Minibinder variants against an ACT domain-containing protein

The target was an ACT domain-containing protein.

Target sequence: MAESFTTCLKWHGSLEVGQQLAGLIPEGINSKIVEGDSAEDETMVTLVIDVEAESLEELRIIVDDLLTLFSDQDE

Starting binder: SLEKLFEREAEKIKREFEEGVEEALKLVPEKLREELRKEWYSLVEDLIKIRPKSEEAIRMGLDIQRRIMAYQFRLLMRKIRRIIRELNN

Modelled complex:
């Protein structure tokens, strides 16, 4: 079995911001927007990003970049 | 095994954040707590999967886990503060 390192990052927010973030995610990283439960929050979405890397160093770099991207949207 | 060691240490980190989450939930009405609790667990469930071959790999994996959970906790607190603001306004 090939060695792999994976994580799943999720972001919650507005559809507009989620779409902007999705457009900023590098190609080769799987992402999708899932609409929130309409009973709980009709205007909120979840951006789900599945990261798979061939090394922990690569995984950490990707995660750090994504978390920085998310932090920029928090402001 | 190193994988079991990683999983055990990652669980300790999850428990530390769970304590913080439960304390934060006291700030919101009880009727909203279960929904927020479910959201937290969905965000951190199966967060990272590695097969470490060294203690350094374990440390790196735990650091990544901690960084992601810290971010997710910050988002939870932002949502809680928004809820409190809306209830007070």
């Amino acid at each position: 079995m090939a060695e792999s390192f994976t994580t799943c990052l999720k972001w919650h927010g507005s559809l507009e911001v989620g779409q902007q973030l999705a457009g900023l995610i590098p190609e080769g990283i799987n992402s999708k927007i899932v609409e929130g439960d309409s009973a709980e929050d009709e205007t909120m979405v979840t951006l789900v990003i599945d990261v798979e890397a061939e090394s922990l160093e690569e995984l950490r770099i990707i995660v750090d970049d994504l978390l920085t991207l998310f932090s920029d949207q928090d402001e | 095994s190193l994988e079991k060691l990683f999983e055990r240490e990652a669980e300790k980190i999850k428990r530390e954040f769970e304590e913080g989450v439960e304390e934060a939930l006291k700030l919101v009405p009880e009727k909203l707590r279960e929904e927020l609790r479910k959201e937290w667990y969905s965000l951190v469930e199966d967060l990272i999967k590695i097969r470490p071959k060294s203690e350094e790999a374990i440390r790196m994996g735990l650091d990544i886990q901690r960084r992601i959970m810290a971010y997710q906790f910050r988002l939870l607190m932002r949502k809680i503060r928004r809820i409190i603001r809306e209830l007070n306004n």

All structures and binding effects described here were computed, and none is an experimental finding.

The first mutant, D46->H, changed a binder loop residue with no steady target contact. It was predicted to leave binding unchanged, so the starting design remained the reference. The histidine only grazed target C8.

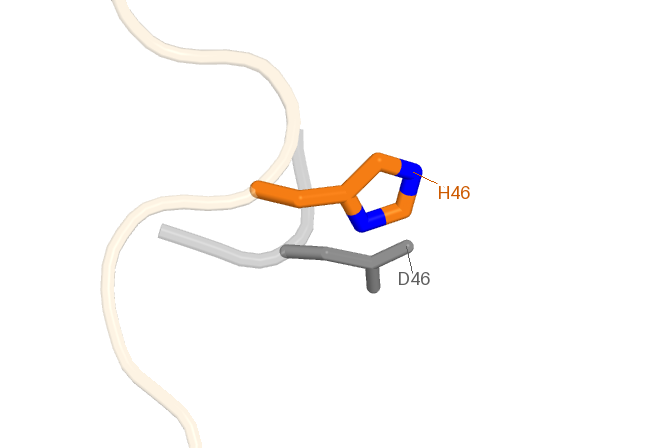
D46->H, with no target residue near enough to draw; close-ups show old side chains in gray, new ones in orange and target residues in blue. These views use one predicted model apiece and draw its polar contacts as dashes; a bond that most other predictions lack is treated as absent in the text.

R67->E reversed a charge in binder helix 3, where the arginine paired with target D64 but lay near the like-charged target R60. The mutant matched the reference in predicted binding. Glutamate paired with target R60 and touched target L67, but now faced D64, and binder D63 lost its salt bridge to R60. One mix of attraction and repulsion had apparently replaced another.

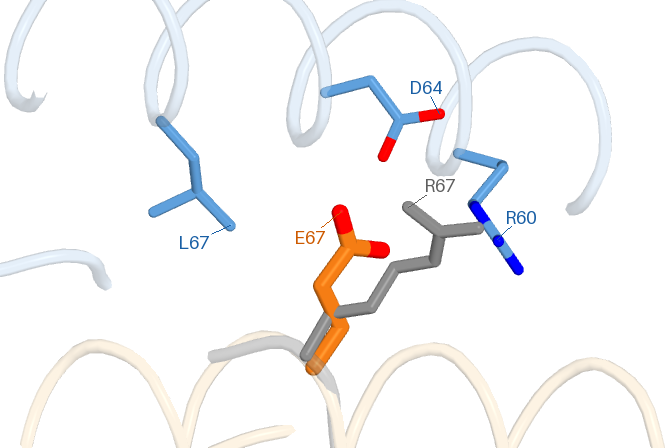
R67->E with target R60, D64 and L67.

In K12->E/I50->M/R78->I, binder K12 had no steady contact, I50 in the loop rested on target F5, and R78 in helix 3 formed a salt bridge with target D74. The result was a predicted gain, and this mutant became the reference. Methionine reached target L56 as well as F5, while E12 and I78 made no steady contact. The wider hydrophobic contact may have helped, but no change was tested alone.

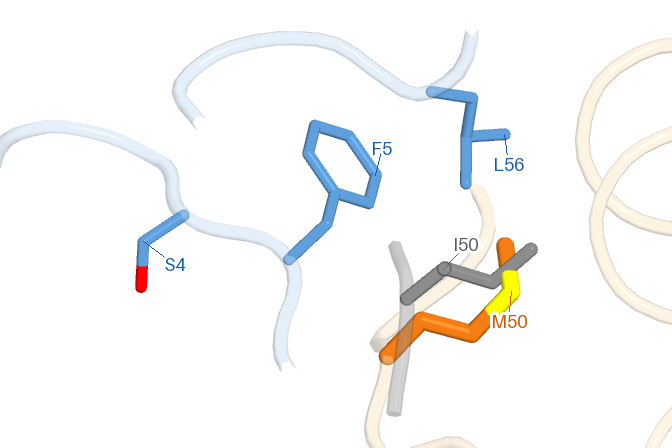
I50->M with target S4, F5 and L56.

E39->K/L47->V/L75->E altered binder residues that lay against target H12, hydrogen-bonded through the backbone to target T7, and touched target D74, respectively. The set appeared inconsequential for predicted binding and was dropped. Valine kept the backbone bond, which needs no particular side chain. K39 paired with target E40, perhaps offsetting the repulsion between E75 and target D74.

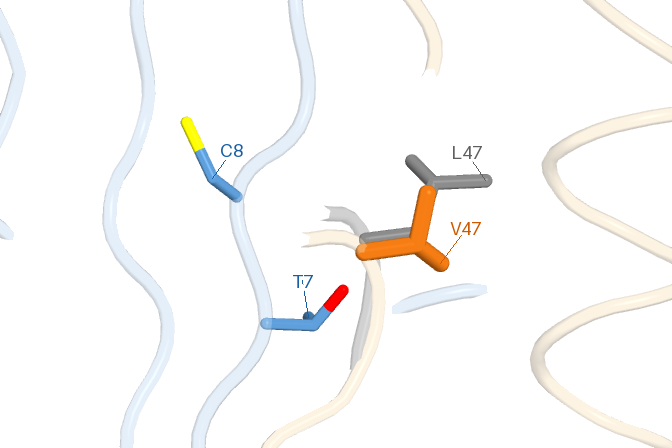
L47->V with target T7 and C8.

E39->I/R67->H/I68->F replaced the binder's contact with target H12, its salt bridge to target D64, and an isoleucine nestled against target L9 and V63. It weakened predicted binding. I39 still touched H12 and H67 hydrogen-bonded to D64, but F68 lay against target L67 instead. Binder I64 also shifted from target L59 to L56. The ring may have been too bulky for the isoleucine's site, though the other changes could have contributed.

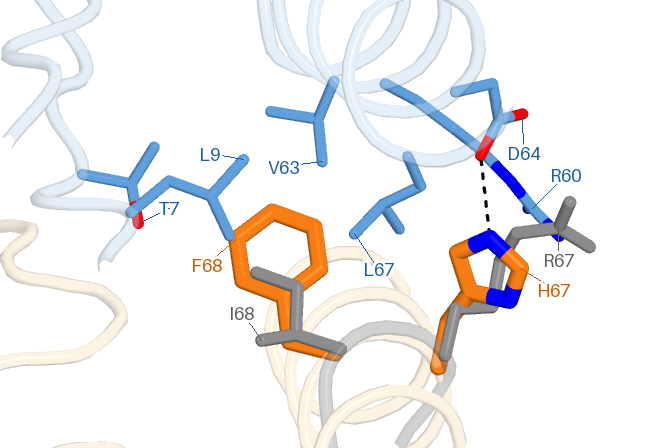
I68->F and R67->H with target T7, L9, R60, V63, D64 and L67.

L43->I changed a leucine in binder helix 2 that lay against target K10 and H12. The mutant underperformed the reference in the prediction. Isoleucine kept only the H12 contact. Since the two side chains are isomers, shape probably mattered: branching next to the backbone may have kept isoleucine from reaching K10.

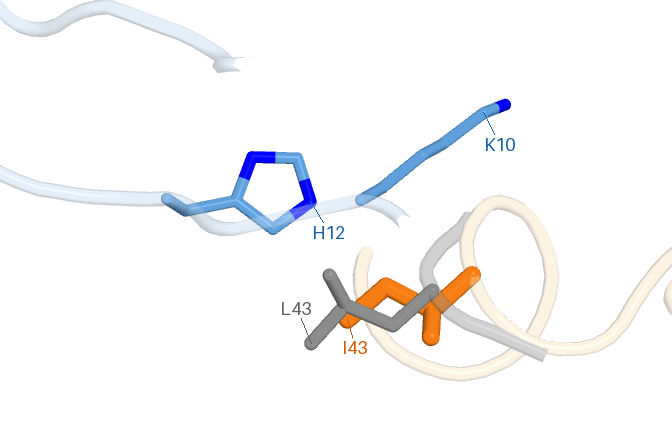
L43->I with target K10 and H12.

E12->K/M50->I/M60->Q restored two starting residues and changed a helix 3 methionine. Binder E12 had no steady contact, M50 touched target F5 and L56, and M60 touched target L56 and E57. The predicted result was parity with the reference, which was kept. I50 retained only F5, and Q60 only L56. This cast doubt on M50 as the source of the earlier gain, unless Q60 compensated.

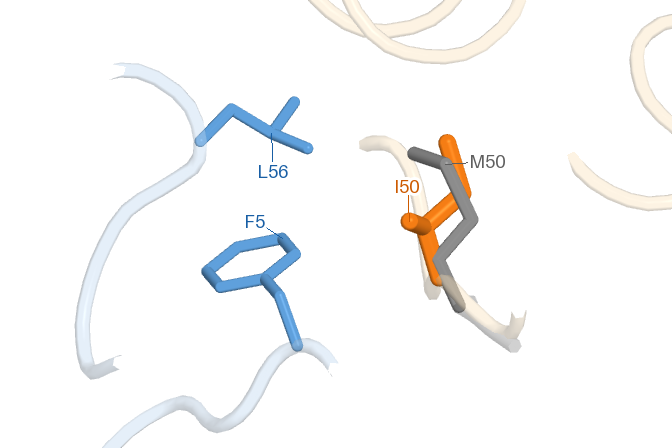
M50->I with target F5 and L56.

L75->R changed a helix 3 leucine whose only target contact was D74. It appeared highly beneficial to predicted binding, and the mutant became the reference. Arginine formed a salt bridge with target D74, lay against target W11 and hydrogen-bonded to the backbone of target H12. Its length and positive charge let it link the target's helix and strand, which likely explained the large gain.

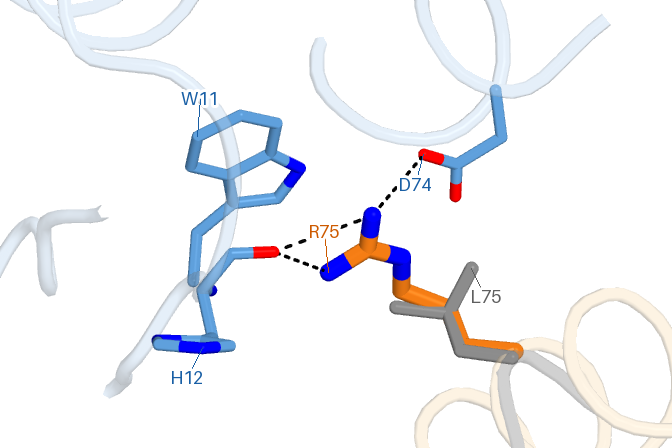
L75->R with target W11, H12 and D74.

In S42->D/D46->H, binder S42 in helix 2 had a backbone hydrogen bond to target K10, and D46 only brushed target C8. Predicted binding was unchanged, and neither change was kept. D42 preserved the bond and added a salt bridge to K10, while H46 stayed marginal. The new charge pair may have been too exposed to water to add much.

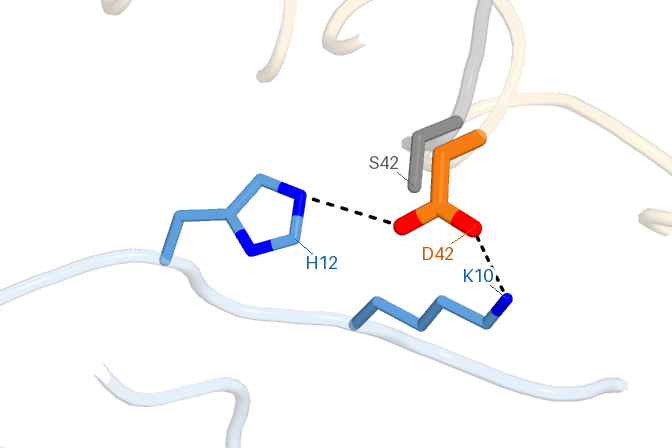
S42->D with target K10 and H12.

E39->T/M50->N/R74->E changed binder residues that touched target H12, covered target F5 and L56, and grazed target S71, respectively. The mutant fell short of the reference in predicted binding. T39 kept H12, N50 touched only F5, and E74 made no steady contact. Polar asparagine probably suited the hydrophobic patch poorly, but its effect was not isolated.

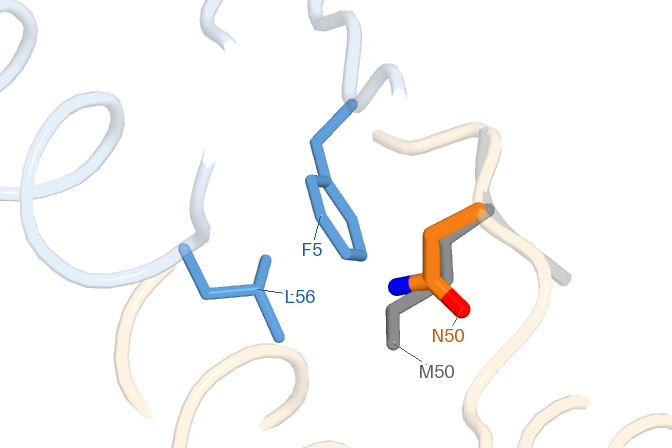
M50->N with target F5 and L56.

S42->D/E86->K changed the serine bonded to target K10 and a helix 3 glutamate with no steady contact. The outcome was predicted parity with the reference. D42 again added a salt bridge to K10, and K86 did not engage the target.

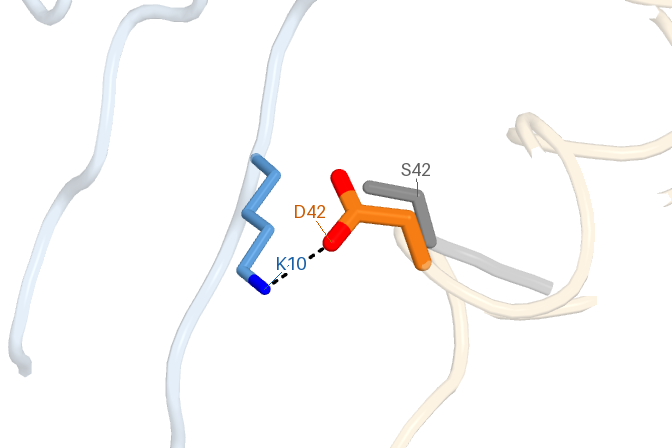
S42->D with target K10.

In L43->T/I68->R/R74->N, binder L43 had rested on target K10, I68 on target L9 and V63, and R74 had just reached target S71. The set appeared highly detrimental to predicted binding. No reliable bound arrangement emerged, so new contacts could not be assigned. Putting a charge at the hydrophobic site of I68 while losing L43 was a plausible cause.

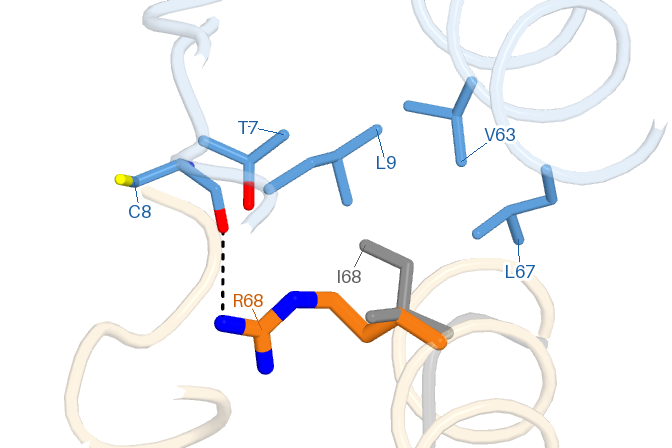
I68->R with target T7, C8, L9, V63 and L67.

E39->Q/L43->D/D63->W altered the binder's contacts with target H12 and K10, along with a helix 3 aspartate that scarcely met target R60. It weakened predicted binding. Q39 and D43 both hydrogen-bonded to H12, D43 still touched K10, and W63 lay against R60, but binder Y71 lost its hydrogen bond to target D74. The new polar bonds may not have made up for leucine's hydrophobic surface, though the cause was not isolated.

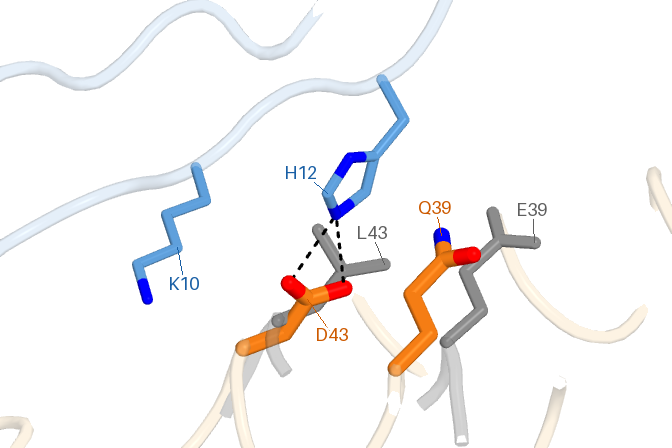
L43->D and E39->Q with target K10 and H12.

S42->D was then tried alone, at the serine with a backbone bond to target K10. It matched the reference in the prediction. The salt bridge to K10 formed again, showing that an extra charge pair need not improve a design.

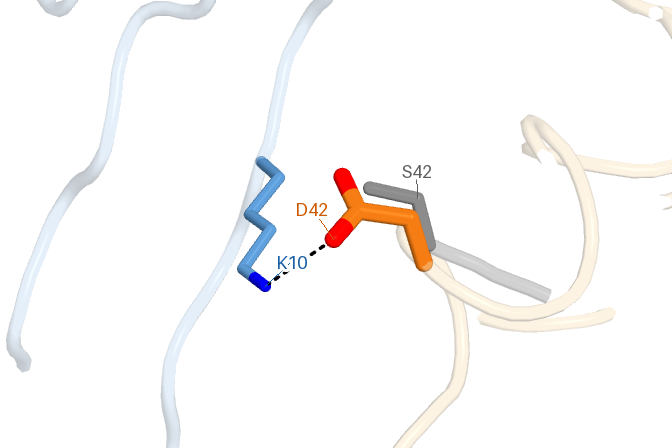
S42->D with target K10.

In E39->A/L47->F/D63->E, binder E39 had touched target H12, L47 had made backbone hydrogen bonds to target T7 and C8, and D63 had grazed target R60. The result was a predicted loss. A39 lost contact, and F47 only skimmed target T6 and T7, without the backbone bonds. Binder E63 and D46 gained salt bridges to target R60 and K10, but these apparently could not offset the disturbed pairing with the strand.

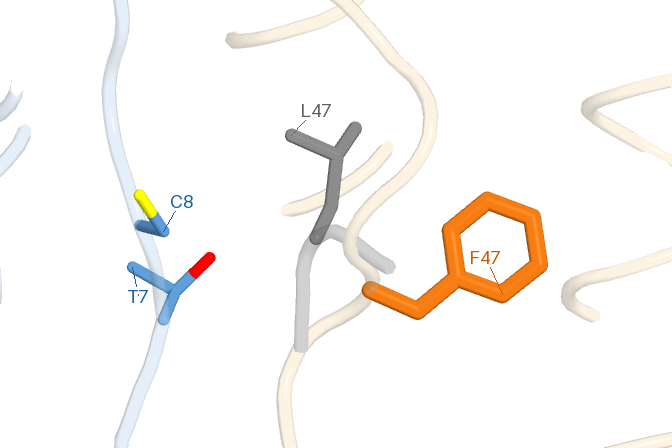
L47->F with target T7 and C8.

L32->K changed a helix 2 residue with no steady target contact. It appeared inconsequential for predicted binding. The lysine likewise stayed clear of the target.

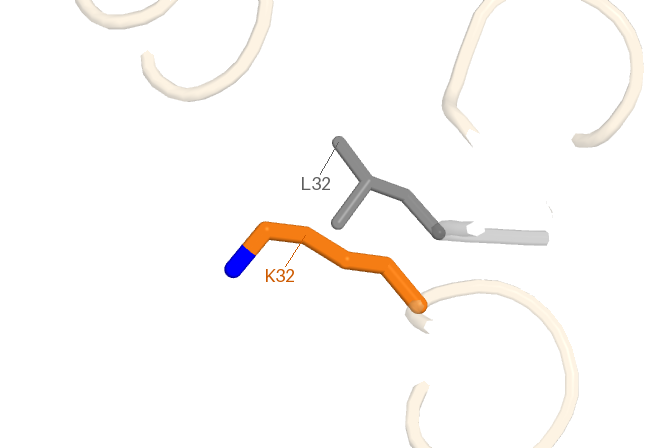
L32->K, with no target residue near enough to draw.

E39->L/L47->M changed the binder residue against target H12 and the one bonded to target T7 and C8. Predicted binding stayed level, and the reference was kept. L39 still touched H12 and M47 preserved both backbone bonds, suggesting that these positions tolerated new side chains if the contacts survived.

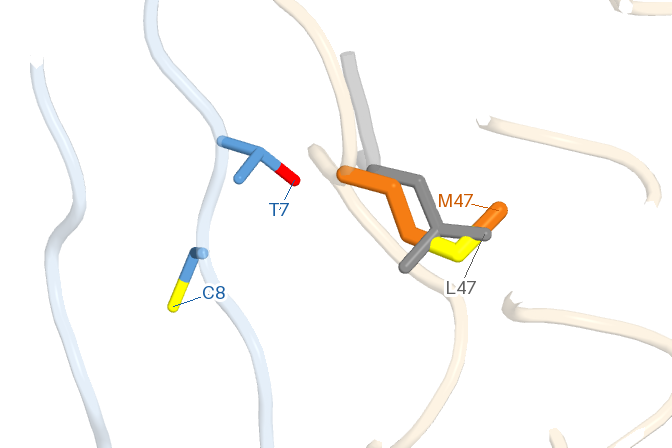
L47->M with target T7 and C8.

In E45->D/R67->E/R75->P, binder E45 in the loop had paired with target K10, R67 with target D64, and R75 had engaged target W11, H12 and D74. The mutant was predicted to underperform the reference by a wide margin. D45 and P75 made no steady contact, while E67 again paired with target R60. Since R67->E alone had been neutral earlier, losing R75 to a helix-breaking proline was the likeliest cause, possibly compounded by D45.

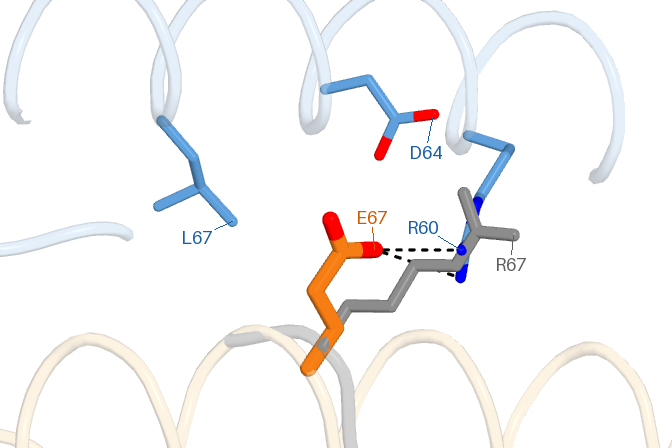
R67->E with target R60, D64 and L67.

In M60->Q/I78->R, binder M60 had touched target L56 and E57, and I78 had only brushed target D74. The result was a predicted gain, and this mutant became the reference. Q60 kept L56, and the restored R78 joined R75 in pairing with D74. That salt bridge may have helped, but the changes were not separated, and an earlier improved mutant had removed this same arginine.

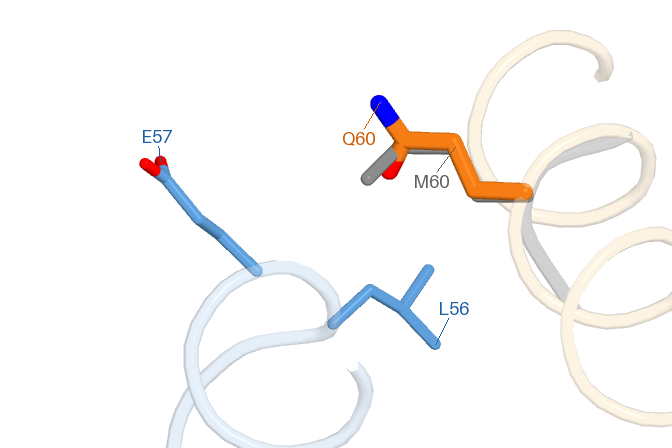
M60->Q with target L56 and E57.

This last mutant was the best overall. It carried K12->E/I50->M/M60->Q/L75->R and was predicted to bind far better than the starting design, with a confidently modelled interface.

Final binder: SLEKLFEREAEEIKREFEEGVEEALKLVPEKLREELRKEWYSLVEDLIKMRPKSEEAIRQGLDIQRRIMAYQFRRLMRKIRRIIRELNN

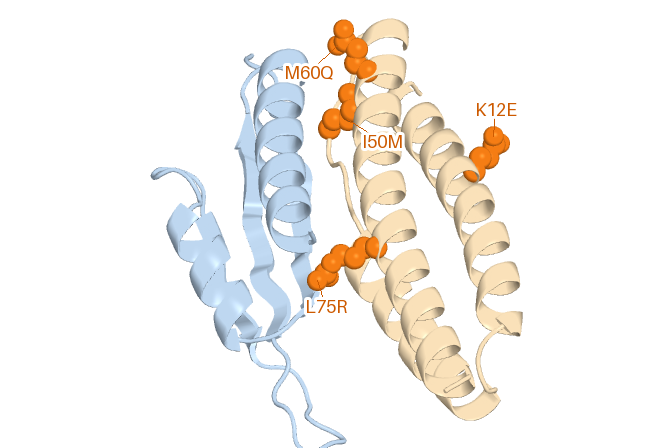
The final complex, with the target in pale blue, the binder in pale orange and side chains that differ from the start as orange spheres.

The predictions favored a binder that engaged both the target's strand and its adjacent helix. The clearest preferences were arginine at binder position 75, linking target W11, H12 and D74, and leucine at 43 against target K10. Binder L47 and K49 supplied backbone bonds to target T6, T7 and C8, with valine or methionine also tolerated at 47. Aliphatic side chains at binder 50, 64 and 68 covered target F5, L9, L56, L59 and V63, while binder Y71 lay on target L67 and F70. Binder R78 offered target D74 a second positive partner, though its own contribution was uncertain.

Extra or swapped salt bridges at binder 42 and 67 brought no predicted benefit. The predictions argued against isoleucine at 43 and, on evidence from combined changes only, against polar residues at 43 or 50, phenylalanine at 47, phenylalanine or arginine at 68, and proline at 75.